The starting design was a 119-residue nanobody directed at a phospholipase C/D domain-containing protein from Eubacteriales.

Target sequence: MVINTHRVLSTIIYDKTYENLNFRLEFNYFLWGNIKPDVIPNLVIKSHYKAESLDLVINEILKLSKTPDVFQNLKAYYAFSEKIGVICHFLSDFFCMPHNKQWFLNSSKMLSHLKYENKLNKMAQNTQSLPELSLASVDKMESETLKSYIETNIEEYSLKEDYRNDMIYASNICAKIIEAVVLSINKEHSNKIMQIA

Starting nanobody: QVQLVESGGGLVQAGGSLRLSCAASGSISLINVMGWYRQAPGKQRELVATIFIAGQTDYADSVKGRFTISRDNAKNTVYLQMNSLKPEDTAVYYCRHSVRDDDGKYDYWGQGTQVTVSS

Numbering runs sequentially along each chain and follows no antibody scheme. Nothing was measured in a lab: the structures were computed, and each effect was judged from the predicted interface.

In CDR1, the binder's L30 and I31 lay against the target's F23, F71, V182 and H189 and made backbone hydrogen bonds to its N186. In CDR2, F52 covered the target's Y18 and its N22–R24 loop, I53 met its F71, A54 and Q56 reached its Y77, and D58 paired with its R24. In CDR3, S98 and K105 hydrogen-bonded to the target's N22, while R100 formed a salt bridge with its E179.

## Step 1: I28T

The I28T variant was predicted to associate with the target more readily than the starting design. Neither isoleucine nor threonine held a lasting contact from this CDR1 position. Elsewhere a few contacts dropped out, including the binder's I31 backbone bond to the target's N186, so the contacts did not explain the gain. The edit was kept.

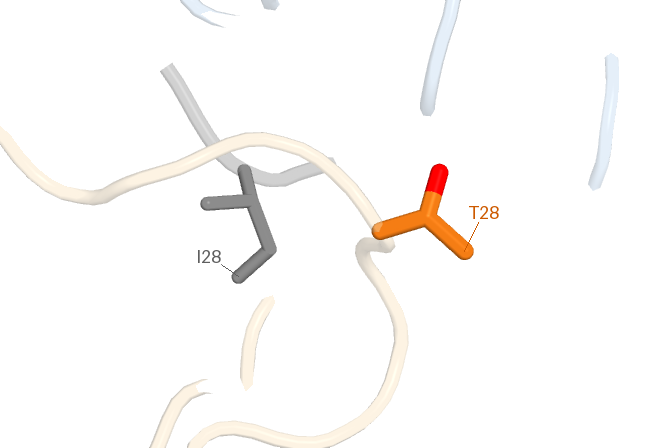
I28T with the old binder laid onto the new pose, the old side chain gray and the new one orange; target residues, blue in the close-ups, are too distant to be drawn here. In every panel, a dashed line is a polar contact in that particular model; the text goes by what most predictions agree on, which may be fewer bonds.

## Step 2: I53P and D102L

Relative to the best design so far, I53P with D102L was expected to bind worse, and the variant could not be placed reliably. In CDR2, I53 had rested on the target's F71 and Y77; in CDR3, D102 had formed a salt bridge with its K187. Proline constrains the backbone and leucine cannot pair with lysine, so either could have been responsible. Both were dropped.

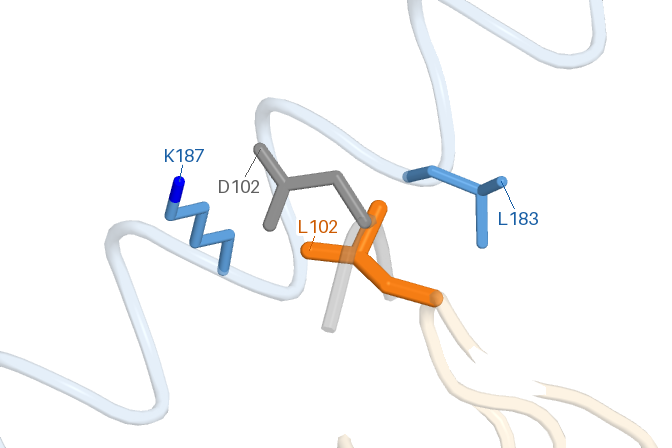
D102L beside the target's L183 and K187.

## Step 3: S27H and S29W

S27H with S29W was predicted to be a setback and left the binding mode uncertain. In CDR1, S27 had only grazed the target's H189 and I193, while S29 lay against its F71. Larger rings may have crowded this edge of the site, though their effects could not be separated. Neither was kept.

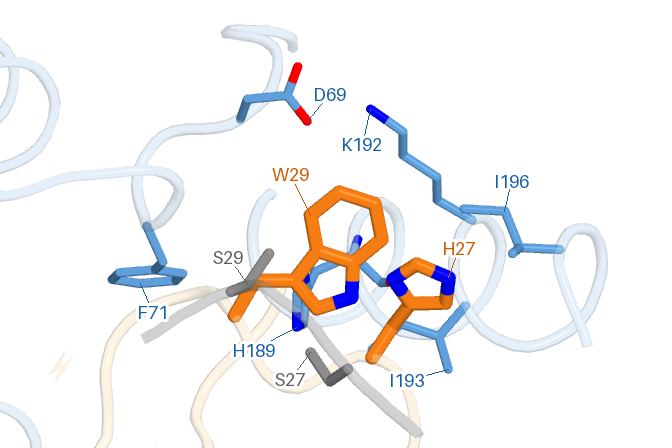
S29W and S27H laid onto the earlier pose, near the target's F71, H189 and I193.

## Step 4: S27T and R100L

Carrying S27T and R100L, the binder was predicted to bind worse than the best design so far, with no dependable placement. S27 had little contact to lose. R100, however, had bonded to the target's N20 backbone and N186, lain along its L21 and L183, and paired with its E179. Leucine lacks the charged tip, making R100L the likelier, but unproven, cause. The pair was discarded.

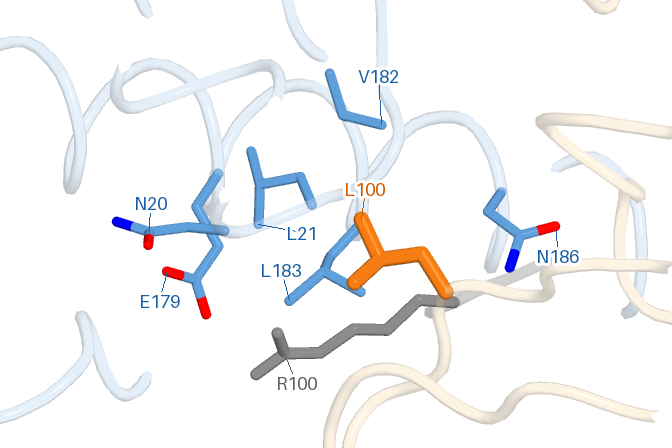
R100L among the target's N20, L21, E179, L183 and N186.

## Step 5: I53F and A54Y

The variant with I53F and A54Y was predicted to associate far more readily than the best design so far. F53 retained isoleucine's contact with the target's F71 but gave up Y77. A54 had merely brushed the target, whereas Y54 spread across its V70–L74 stretch and Y77, hydrogen-bonding to the backbone of V70, Q72 and N73.

Tyrosine offers both a broad ring and a hydroxyl, which plausibly suited a hydrophobic patch edged by exposed loop backbone. This step alone could not divide the credit, and both edits were carried forward.

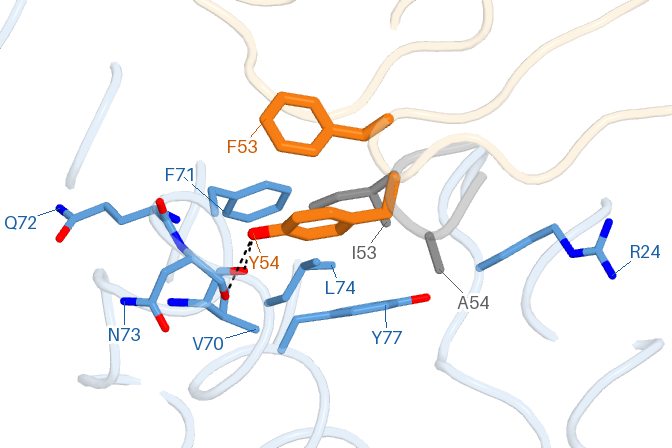
A54Y and I53F against the target's V70–L74 stretch and Y77.

## Step 6: L30S and I31L

Relative to the best design so far, L30S with I31L was expected to bind far better. S30 lost leucine's contact with the target's H189 but preserved the F71 contact and the backbone bond to N186. L31 stayed on the target's V182 and N186 while trading N22 and L183 for the rings of F23 and F71.

The binder's N32 also gained a backbone-to-backbone bond with the target's N22. The binder's F53 and Y54 reached the target's F23, although Y54 let go of N73. Together the edits may have let CDR1 and CDR2 close around one hydrophobic patch. Both were kept.

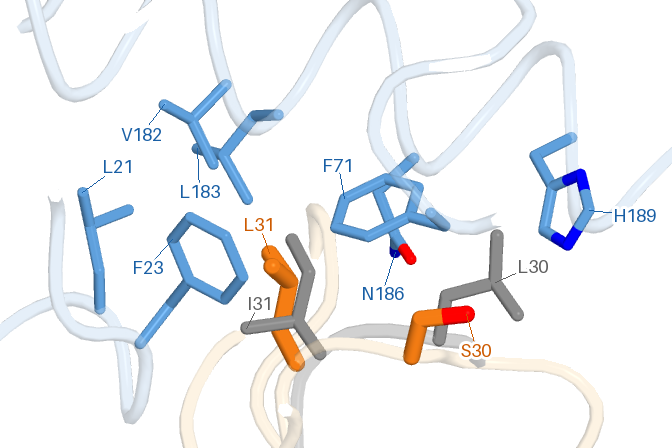
I31L and L30S near the target's F23, F71, V182, N186 and H189.

## Step 7: Y54L and D102R

Y54L with D102R was predicted to be a large setback. L54 touched only the target's F71 and Y77, losing F23, L74 and the hydrogen bond to V70. R102 lay against the target's L183, with the salt bridge to K187 gone. The binder's T28, which by now touched the target's S190 and I193, also came away. Both reduced coverage and charge reversal could have mattered, and neither edit was kept.

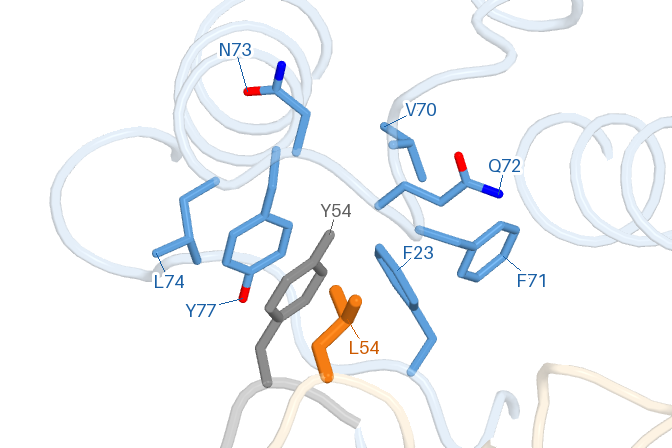
Y54L facing the target's F23, V70, F71, L74 and Y77.

## Step 8: V99L

Carrying V99L, the binder was predicted to bind far worse than the best design so far, and no trustworthy pose emerged. V99 had only skimmed the target's N22, so its contacts did not account for this. The β-branched valine may have helped shape CDR3, and it was retained.

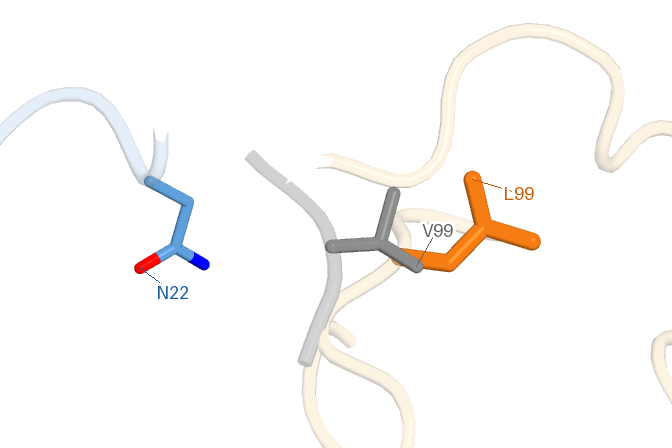
V99L laid onto the earlier pose, beside the target's N22.

## Step 9: S29T and K105H

The variant with S29T and K105H was predicted to associate less readily than the best design so far. T29 preserved the hydrogen bond that serine now made to the target's N186. In CDR3, K105 had bonded to the target's E19 backbone and N22; the shorter H105 engaged N20 instead, while the binder's R100 lost a bond to N20. That rearrangement was a plausible cause, though not an isolated one. Both edits were dropped.

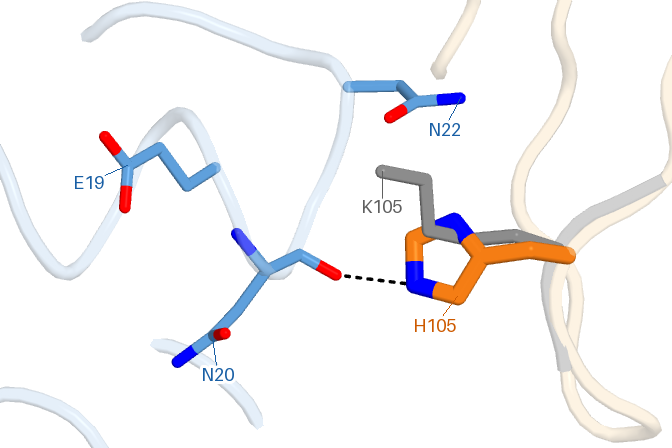
K105H near the target's E19, N20 and N22.

## Step 10: R100D

Relative to the best design so far, R100D was expected to bind far worse, and its position on the target was unresolved. Arginine had bonded to the target's N20, stretched across L21, N22 and L183, and paired with E179. Aspartate is short and would bring a like charge toward that glutamate. Along with the leucine variant, this suggested a need for length and positive charge. R100 stayed.

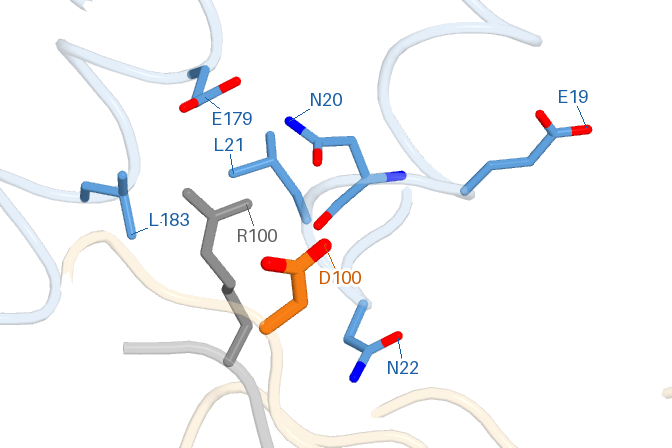
R100D laid onto the earlier pose, among the target's N20, L21, N22, E179 and L183.

## Step 11: F53S

F53S was predicted to be a large setback. Serine still touched the target's F71 and added a bond to its backbone, but lost F23. The binder's N32 and Y54 also lost their bonds to the target's N22 and V70. New hydrogen bonds here and in CDR1 apparently could not replace a ring spanning the target's phenylalanines. F53 was retained.

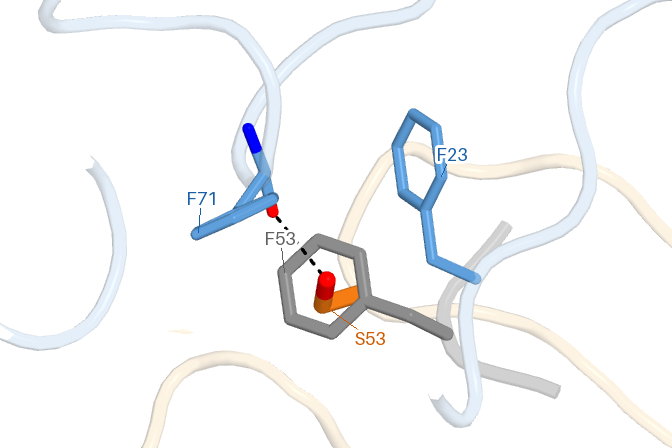
F53S beside the target's F23 and F71.

## Step 12: Y54L

Carrying Y54L alone, the binder was predicted to bind far worse than the best design so far and had no reliable pose. Tyrosine had covered the target's F23, V70, F71, L74 and Y77 and bonded to the V70 backbone, so hydrophobicity without its ring and hydroxyl seemed insufficient. This edit could account for the loss in step 7, though that did not show D102R to be harmless. Y54 stayed.

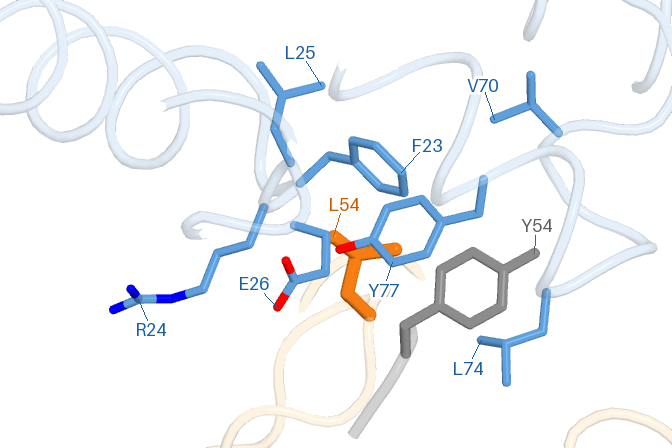
Y54L laid onto the earlier pose, near the target's F23, V70, L74 and Y77.

## Step 13: S29P

The S29P variant was predicted to associate far less readily than the best design so far. Serine's hydrogen bond to the target's N186 vanished, and proline made no lasting contact. The binder's neighboring T28 also lost the target's S190 and I193, suggesting that proline bent CDR1 away from that helix. The edit was dropped.

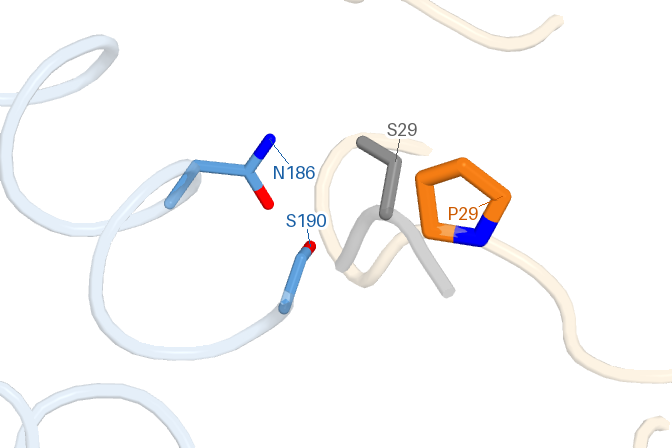
S29P near the target's N186 and S190.

## Step 14: F52Y and F53H

Relative to the best design so far, F52Y with F53H was expected to bind about the same. Y52 covered the target's Y18, N22, F23 and R24, just as phenylalanine had. H53 still spanned the target's F23 and F71, adding a bond to the F71 backbone, and the binder's Y54 gained bonds to the same loop. Keeping flat rings seemed to matter more than adding polar groups. Neither edit was adopted.

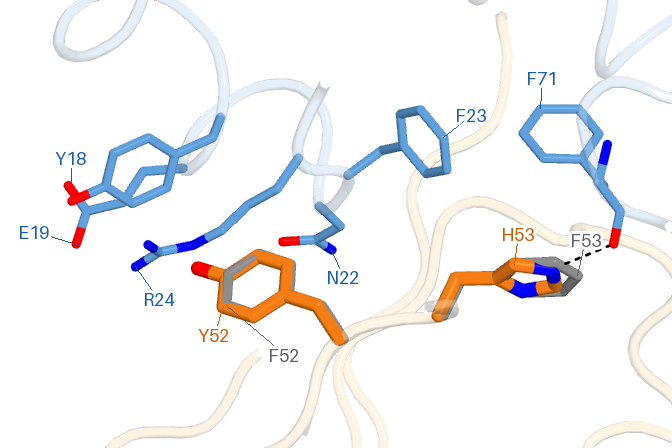
F52Y and F53H against the target's Y18, N22, F23, R24 and F71.

## Step 15: Y54I and D101W

Y54I with D101W was predicted to be a large setback, with no credible placement. Isoleucine, like leucine, lacks the ring and hydroxyl that Y54 had set against the target's V70 loop. In CDR3, D101 had only brushed the target's L183, and the effect of tryptophan there could not be separated out. Both were discarded.

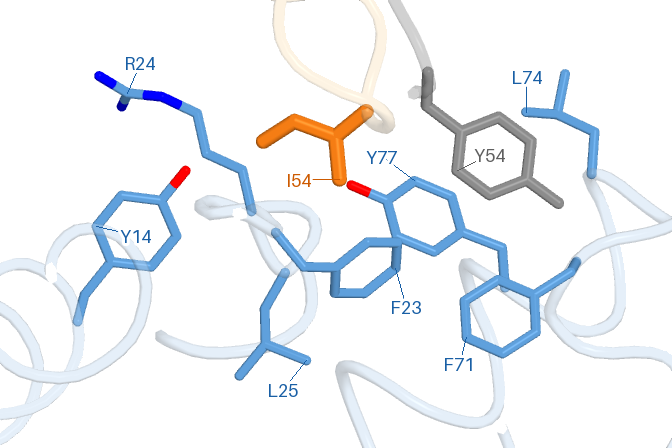
Y54I laid onto the earlier pose, near the target's F23, F71, L74 and Y77.

## Step 16: Y54G and R100T

Carrying Y54G and R100T, the binder was predicted to bind far worse than the best design so far, and its pose was again uncertain. Glycine left no side chain to cover the target's F71, L74 and Y77, and threonine could not replace the salt bridge to its E179. Either loss might have sufficed, and neither edit was kept.

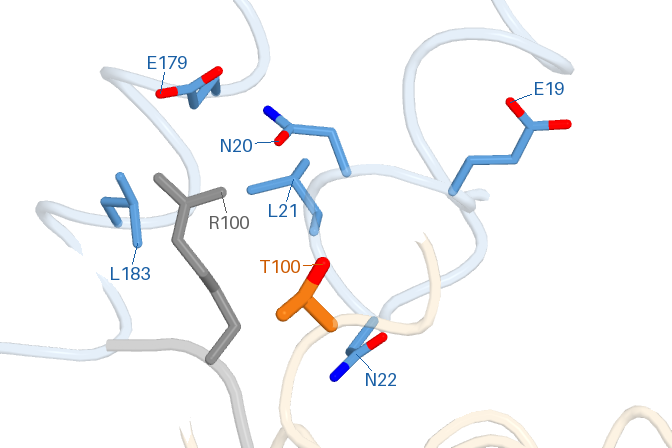
R100T laid onto the earlier pose, among the target's N20, L21, E179 and L183.

## Step 17: D101S

The D101S variant was predicted to associate about as readily as the best design so far. Both aspartate and serine made only glancing contact with the target's L183, so the charge here appeared to contribute little. The edit was not adopted.

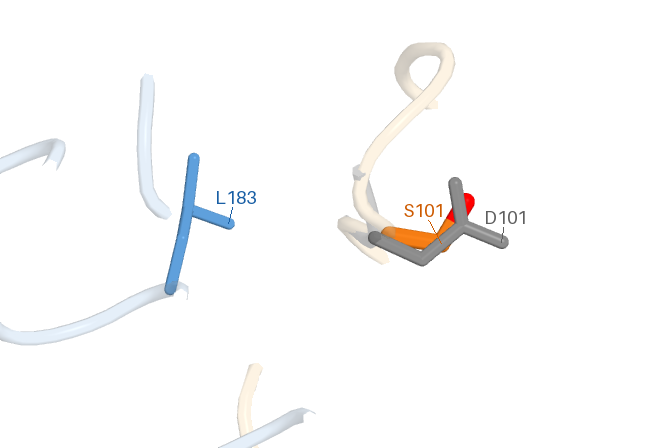
D101S beside the target's L183.

## Step 18: L31I and F52A

Relative to the best design so far, L31I with F52A was expected to bind far worse. I31 shifted off the target's F23 toward L21 and L183, and A52 held only R24, abandoning Y18, N22 and F23. The binder's N32 lost its backbone bond to the target's N22, and T28 loosened from the S190 helix. Both edits uncovered F23, so neither could be singled out. Both were dropped.

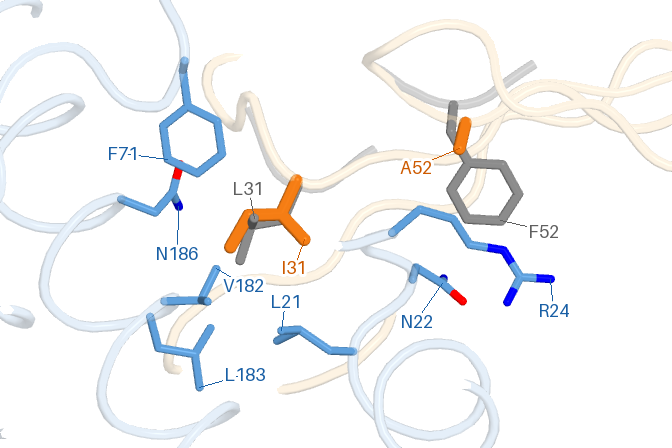
L31I and F52A near the target's L21, N22, R24, F71, V182 and N186.

## The final design

The best design overall came from step 6 and carried I28T, L30S, I31L, I53F and A54Y. It was predicted to bind far better than the start, with a confidently modelled interface.

Final nanobody: QVQLVESGGGLVQAGGSLRLSCAASGSTSSLNVMGWYRQAPGKQRELVATIFFYGQTDYADSVKGRFTISRDNAKNTVYLQMNSLKPEDTAVYYCRHSVRDDDGKYDYWGQGTQVTVSS

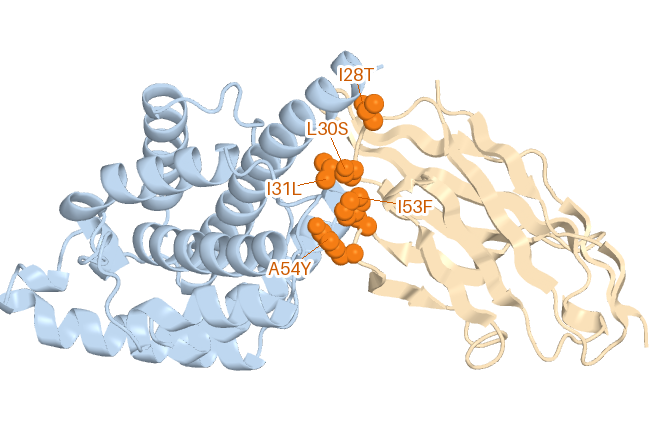
The whole final complex, with the target pale blue, the binder pale orange and the changed side chains as orange spheres.

## What the target wants

The predictions favored covering the hydrophobic patch around the target's F23 and F71 with the binder's L31 and rings at positions 52–54. Tyrosine at 54, which also bonded to loop backbone, outdid every alternative tried. Positions 52 and 53 accepted tyrosine and histidine together in place of phenylalanine.

Around that core, the predictions favored small polar residues at binder positions 28–30, following the target helix from N186 to I193, and arginine at 100, facing the target's E179. The final model also paired the binder's D58 and D102 with the target's R24 and K187, and its K105 with the target's N22, although none of these was tested alone.

The changes to avoid, by these predictions, were removing the CDR2 rings, putting proline at 29, making position 100 acidic and replacing V99 with leucine.